Client: The target is NACHT, LRR and PYD domains-containing protein 14-like, from Betta splendens.

Target sequence: MKSNPSHLKYLNLSHNKLQDSGVKHLCRFLESRDCRLGTLRLSWCSLSEISCDSLGSALKSNPSHLKHLDLSDNKLQDSGVKHLCRCLESRDCQLETVRLHYCSLSEISWFYLSEALKCNPSLLTQLDLRGNVRDRYSVRLCYQEQCPDCRPLILRCIW

Starting binder: SNRLEDALKAVYEIQRAPEKASGETYEEAIRVVKQLAPKKEGNAIERGLRKLRKGEASNQDKNELEDATIAAMDALQ

Here is the predicted structure of the unmutated complex.
């Protein structure tokens, strides 16, 4: 990460046992003004809601480039999603796709995500929650009626 | 249409617990994706599943299998 951090646009550390401590080191990079990362994949990294706290804070403090985030197959739980919503609800957030397969989420996570998306519905175009418990009160955004310039959200909840 | 989708769900479930899937489960998933998925993704999924079954998949092999599975699923939609 130190040789030329502004060159790095894509980082896939999936299937590495980073754990929450490893994510804290990654967050120092994400907070750096030299960070130009557009895509971050951390699937299967043994992360918990603690990592979401670190990531949400880092991404909120430096939101300028990251468009694609994959945290699939980590036991983030509803509390983890709540932490990520701090980033998602910010008008500075540039995220376009979020993937959260098999993250031990329930209908409470649906509530947190729907509230965050009301704050910033125009940027996120894909939200993939497959493999989680999903209640029937799904978030469905009609960007043309609420925000004519917004793109429709593609929400994936069932395989 | 639904056969391919079901097979791709099975491929994703195999990835979560490779040692718990039977040999029949692996071979059926491979057969369906080779038959119905786009050729590139079907070939990549077959390679990944065979390595997973043997316990020989590297992290890069797992990433490639995951990417191919998602690409095939996205092509359905």

Consultant: Every structure and outcome here is a computed prediction, with no experiment behind it.

Client: The first step is Q77K. The binder's Gln77, in the loop at its C-terminus, hydrogen-bonds to the target's Arg156. What does lysine do?

Consultant: The modelled interface holds level, so the starting design remains the parent, the one we build on. Lys77 lies against Arg156 without the hydrogen bond, bringing like charges together. That contact may offset the cost.

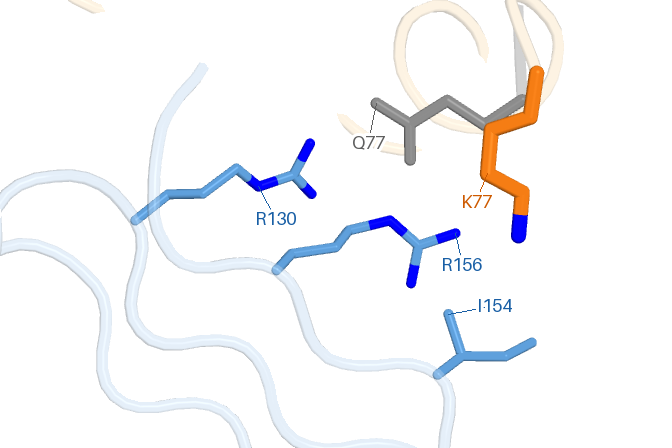
Q77K near the target's Arg130, Ile154 and Arg156, with the old side chain gray, the new one orange and target residues blue. Each close-up shows one of several predicted models, with close polar atoms joined by dashes; the discussion ignores those that don't recur across predictions.

Client: What about D74E? Asp74, on the binder's helix 4, forms salt bridges with the target's Arg130 and Arg156.

Consultant: The modelled interface deteriorates, and Asp74 stays. The variant has no reliable placement on the target. Glutamate keeps the charge but is a methylene longer, so it may overshoot the arginines.

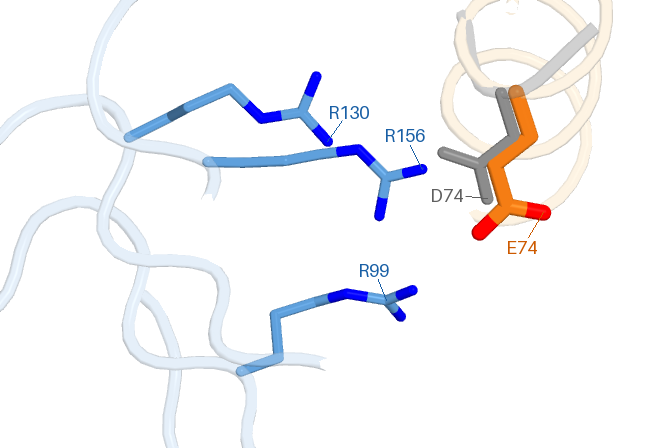
D74E overlaid on the parent's pose, with the target's Arg99, Arg130 and Arg156.

Client: Ile70, also on helix 4, rests against the target's Arg99. How does I70L fare?

Consultant: About the same, and it is not adopted. Leu70 also rests on Arg99, as suits a side chain of equal size. The binder's Asp74 trades its salt bridge with the target's Arg156 for one with Arg99, and the binder's Lys9 loses a hydrogen bond to the backbone of the target's Trp159.

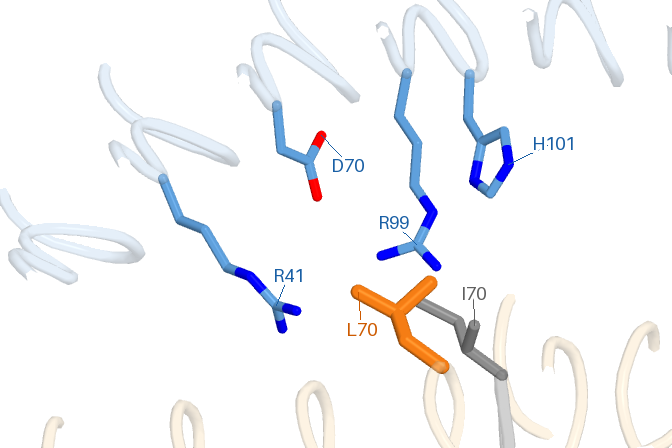
I70L with the target's Arg41, Asp70, Arg99 and His101.

Client: In the parent, that Lys9, on helix 1, both lies against Trp159 and bonds to its backbone. What happens with K9I?

Consultant: The modelled interface deteriorates, so lysine is kept. No dependable binding arrangement emerges, which leaves the cause uncertain. Isoleucine branches close to the backbone and may fit the tryptophan less easily than a flexible chain does.

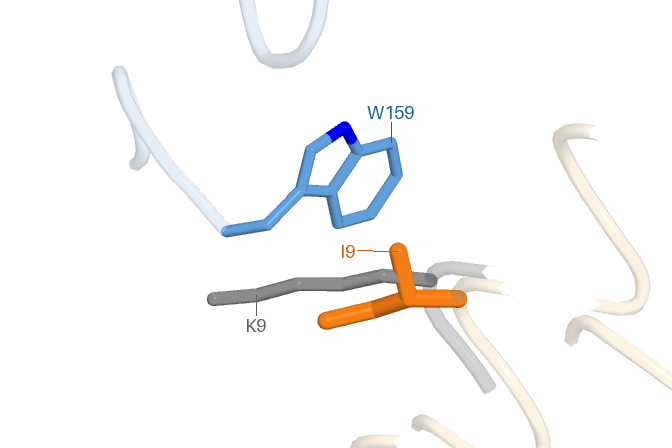
K9I beside the target's Trp159.

Client: Asn63, on the binder's helix 4, only grazes the target's Asn12, Ser14 and His15. What comes of N63T?

Consultant: The modelled interface improves, and this becomes the parent. Thr63 hydrogen-bonds to the target's Asn12, so its short, hydroxyl-bearing side chain seems better placed for this polar patch. The gain comes even though the binder's Lys9 loses its bond to the Trp159 backbone and its Tyr12 no longer rests on the target's His101.

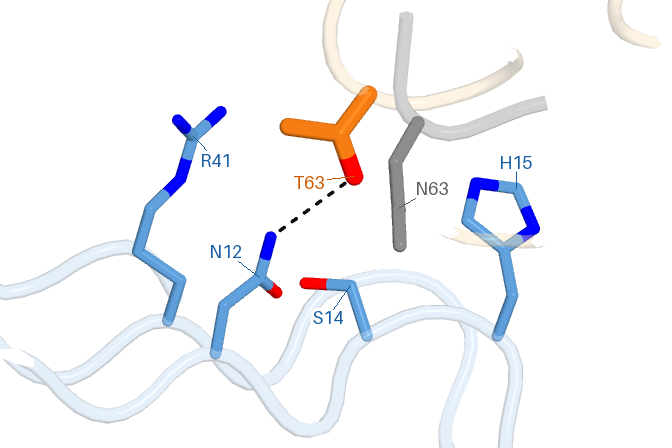
N63T with the target's Asn12, Ser14, His15 and Arg41.

Client: And R16I? The binder's Arg16, on helix 1, lies against the target's Trp44 and Tyr102 and forms a salt bridge with its Asp73.

Consultant: The modelled interface deteriorates sharply, and Arg16 stays. The variant cannot be positioned with any certainty. Arginine offers a long, flat-ended side chain to the aromatic rings and a positive charge to the aspartate; isoleucine presumably lacks both the reach and the charge.

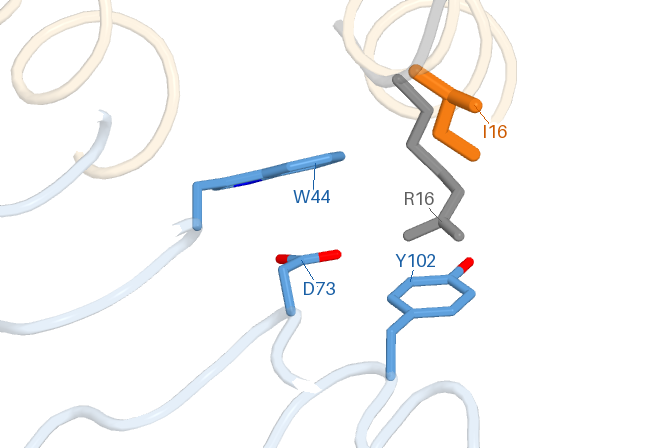
R16I overlaid on the parent's pose, with the target's Trp44, Asp73 and Tyr102.

Client: In this parent, the binder's Ile70 sits against the target's Arg99 and His101. What does I70T give?

Consultant: An improvement in the modelled interface, and it is carried forward. Thr70 only brushes the target's Arg99, His101, Asp128 and Arg130, while the binder's Glu13 loses its hydrogen bond to the target's Tyr102. No new bond explains the gain. Perhaps a small, neutral, polar residue is easier to accommodate among these charged groups.

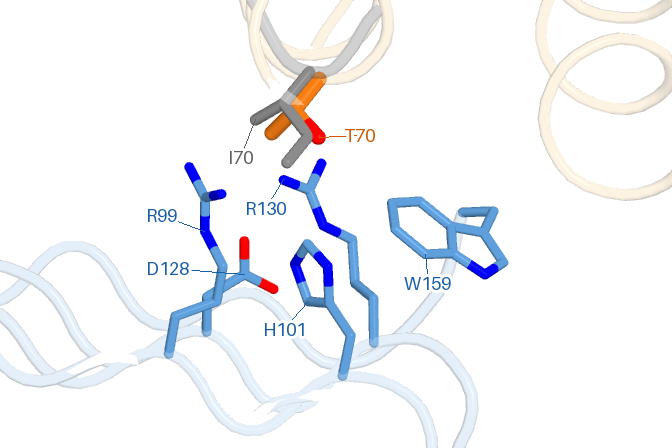
I70T with the target's Arg99, His101, Asp128, Arg130 and Trp159.

Client: Asp67, on the binder's helix 4, has salt bridges to the target's Arg41 and Arg99. How does D67N compare?

Consultant: The modelled interface deteriorates greatly, so aspartate is retained. Asn67 hardly meets either arginine, and the binder's Asp74 stops resting on the target's Arg156. Hydrogen bonds from the binder's Asn59 and Glu66 to the target's Asn16 and Ser43, respectively, do not compensate. Since asparagine nearly matches aspartate in shape, the lost charge is the likely cause.

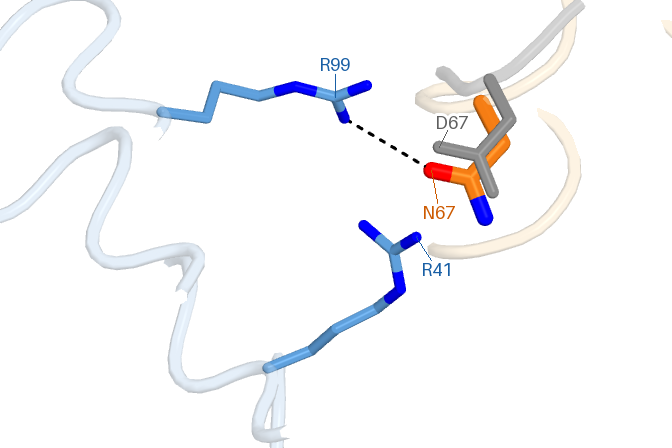
D67N with the target's Arg41 and Arg99.

Client: The binder's Lys9 now simply leans on the target's Trp159. What about K9L?

Consultant: The modelled interface is essentially unchanged, and the parent keeps lysine. Leu9 leans on Trp159 too, while the binder's Gln77 loses a hydrogen bond to the backbone of the target's Ile158. A hydrocarbon contact seems sufficient here. Leucine's shape may suit better than isoleucine's, though the two have different parents.

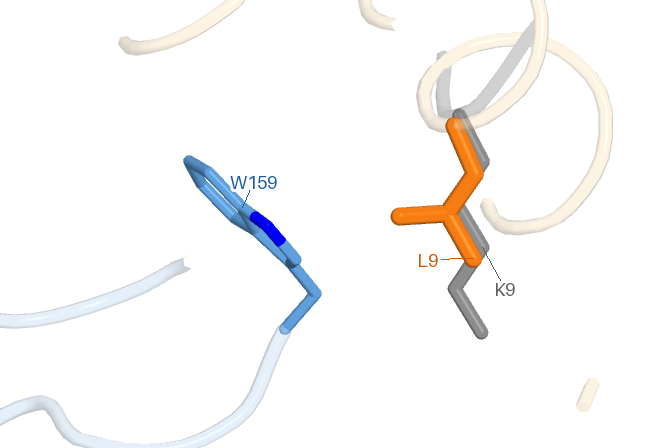
K9L beside the target's Trp159.

Client: Next is T70L, replacing the binder's threonine that brushes the target's Arg99, His101, Asp128 and Arg130.

Consultant: Here the modelled interface deteriorates, and Thr70 stays. Leu70 settles against the target's His101 and Trp159, and the target's Tyr102 gains contact with the binder's Tyr12 and a hydrogen bond from its Glu13. However, the binder's Gln77 loses its bond to the target's Arg130. Added contact need not help: leucine, like isoleucine, may be too bulky or nonpolar for this spot.

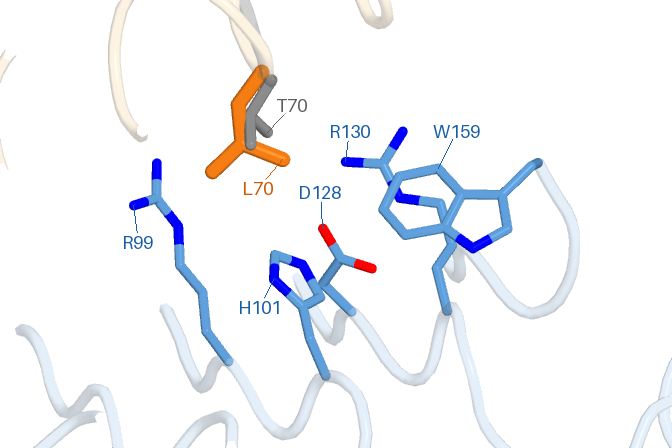
T70L with the target's Arg99, His101, Asp128, Arg130 and Trp159.

Client: And T70D, at that same lightly touching threonine?

Consultant: The modelled interface deteriorates severely, so the substitution is dropped. The prediction offers no trustworthy complex to inspect. Despite the nearby arginines, a carboxylate might be repelled by the target's Asp128, or be costly to strip of water.

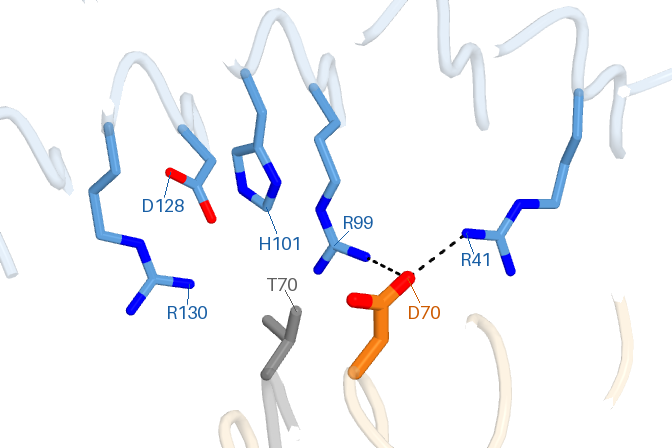
T70D with the target's Arg41, Arg99, His101, Asp128 and Arg130.

Client: The binder's Tyr12, on helix 1, now rests on the target's Trp159. What does Y12L do?

Consultant: The modelled interface improves greatly, giving a new parent. Leu12 also rests on Trp159, so the contacts do not account for the gain. Possibly leucine, which is compact and favors helices, covers the tryptophan without having to fit a large ring and hydroxyl into the interface.

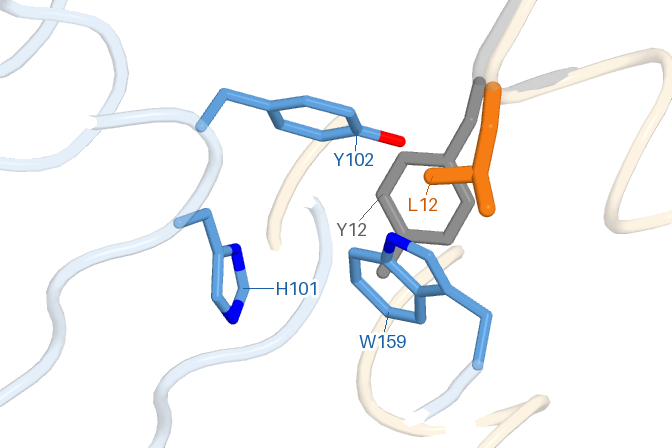
Y12L with the target's His101, Tyr102 and Trp159.

Client: Asn59, on the binder's helix 4, lies against the target's His15 and hydrogen-bonds to its backbone. How does N59D turn out?

Consultant: With aspartate the modelled interface deteriorates, so Asn59 remains. Asp59 still touches His15, but the backbone bond is gone. An amide can donate a hydrogen bond and a carboxylate cannot, which probably explains the loss.

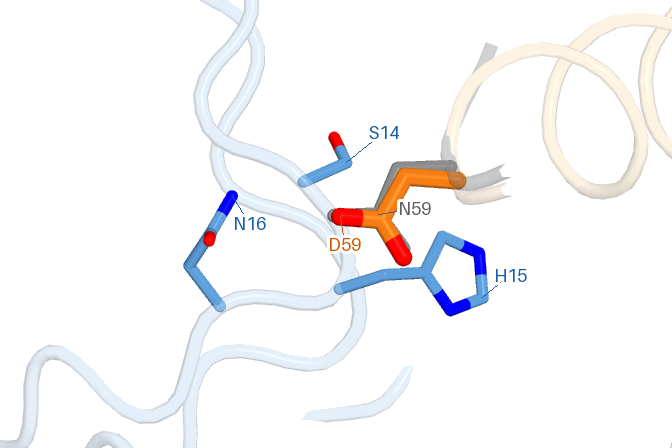
N59D with the target's Ser14, His15 and Asn16.

Client: What about E56Q? Glu56 sits in a binder loop and has no lasting contact with the target.

Consultant: The modelled interface neither improves nor deteriorates appreciably, and the parent stands. Gln56 makes no lasting contact either, so this charge seems to matter little to the interface.

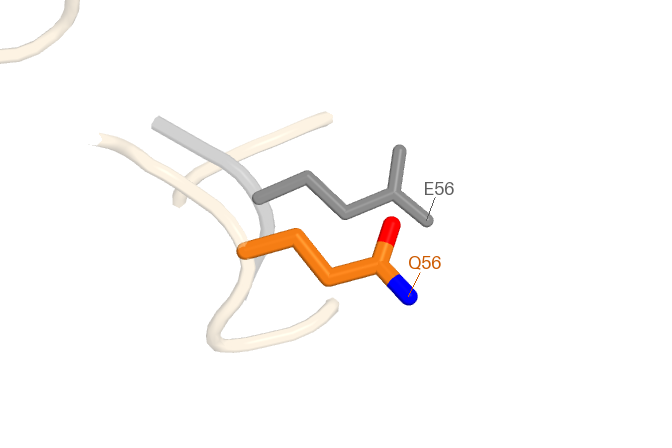
E56Q, with no target residue close enough to be drawn.

Client: T70D comes up again, now with Leu12 in the binder. Thr70 lightly touches the target's Arg99, His101, Asp128, Arg130 and Trp159. What happens on this parent?

Consultant: Again the modelled interface deteriorates steeply, and threonine stays. The variant finds no credible placement. The same result on both parents suggests that aspartate itself is unsuited to this position.

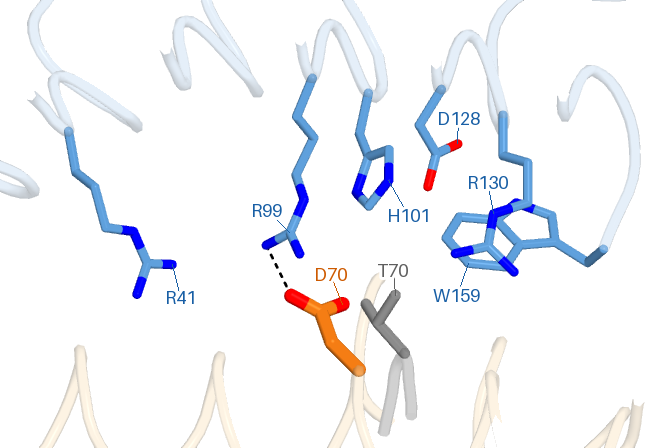
T70D with the target's Arg41, Arg99, His101, Asp128, Arg130 and Trp159.

Client: And D67Q, where the binder's aspartate pairs with the target's Arg41 and Arg99?

Consultant: There is a large deterioration in the modelled interface, so Asp67 is kept. How the variant would sit is unresolved. Both neutral amides, short and long, fare badly here, which points to a need for negative charge.

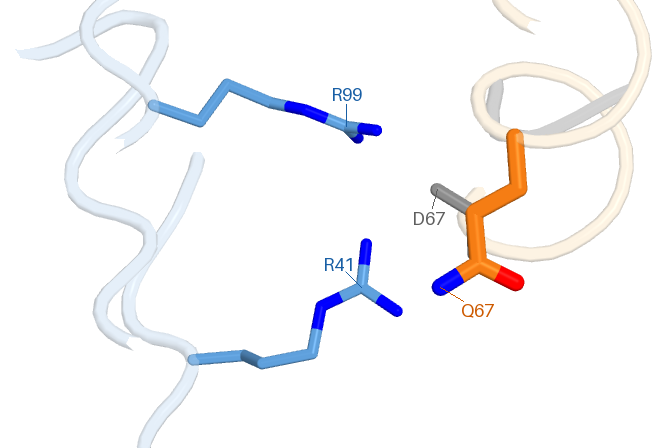
D67Q overlaid on the parent's pose, with the target's Arg41 and Arg99.

Client: Asn2, in the binder's N-terminal loop, makes no persistent contact with the target. What does N2S do?

Consultant: It leaves the modelled interface much as it is, and is not taken up. Ser2 also stays clear of the target, so the swap presumably has little to act on.

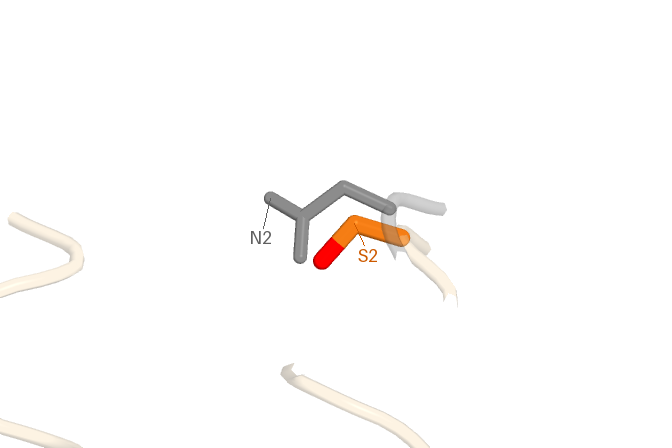
N2S, with no target residue near enough to be shown.

Client: How about N59E, at the binder's asparagine that touches the target's His15 and bonds to its backbone?

Consultant: The modelled interface deteriorates, and asparagine stays. Like aspartate, Glu59 keeps the contact with His15 but loses the hydrogen bond. Extra length apparently cannot replace a donor group.

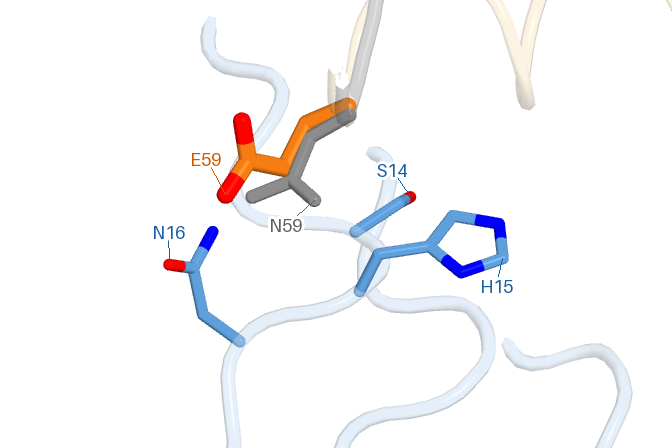
N59E with the target's Ser14, His15 and Asn16.

Client: The binder's Asp74 forms salt bridges with the target's Arg130 and Arg156, and also leans on Arg156. What about D74N?

Consultant: The modelled interface comes out about even, so the parent is unchanged. Asn74 hydrogen-bonds to Arg130 and still leans on Arg156, while the binder's Thr63 loses its bond to the target's Asn12. Set beside the glutamate result, on an earlier parent, this suggests that length matters more than charge at position 74.

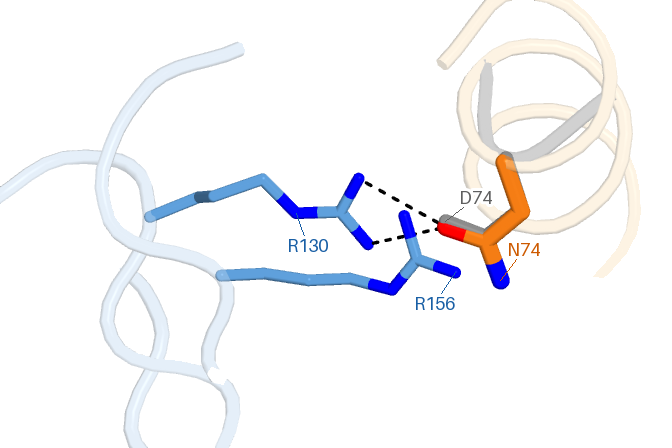
D74N with the target's Arg130 and Arg156.

Client: Which design is best overall?

Consultant: The one carrying N63T, I70T and Y12L. Its modelled interface is far better than the starting design's and is predicted with confidence.

Final binder: SNRLEDALKAVLEIQRAPEKASGETYEEAIRVVKQLAPKKEGNAIERGLRKLRKGEASNQDKTELEDATTAAMDALQ

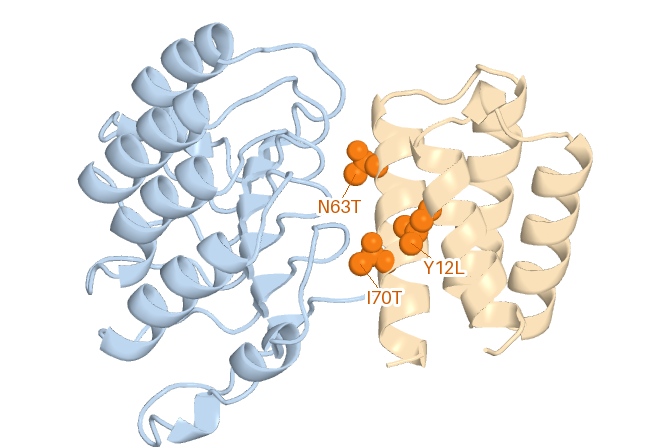
The whole final complex, with the target pale blue, the binder pale orange and the side chains that differ from the start as orange spheres.

Client: So what does this target want from a binder?

Consultant: On the binder's helix 1, the predictions favor Arg16, reaching the target's Trp44, Tyr102 and Asp73, and leucine over tyrosine at position 12, against the target's Trp159. Lysine or leucine at position 9 can also lie on that tryptophan.

On helix 4, they favor negatively charged Asp67 facing the target's Arg41 and Arg99, and a short aspartate or asparagine at 74 facing its Arg130 and Arg156. Small, neutral, polar residues suit the positions nearby: Asn59 for the target's His15 backbone, Thr63 for its Asn12, and Thr70 beside its Arg99 and Asp128. The binder's Lys62, Glu66 and Met73 also contact the target, but no substitution tests them. Its Gln77 makes hydrogen bonds, though lysine is tolerated there in the starting design, and the swaps at 2 and 56 make little difference.

The predictions argue against isoleucine at binder positions 9 and 16, acids at 59, neutral amides at 67, aspartate or bulky hydrophobic residues at 70, and glutamate at 74. Although the target presents several arginines, they favor an acidic side chain only where its position and length fit.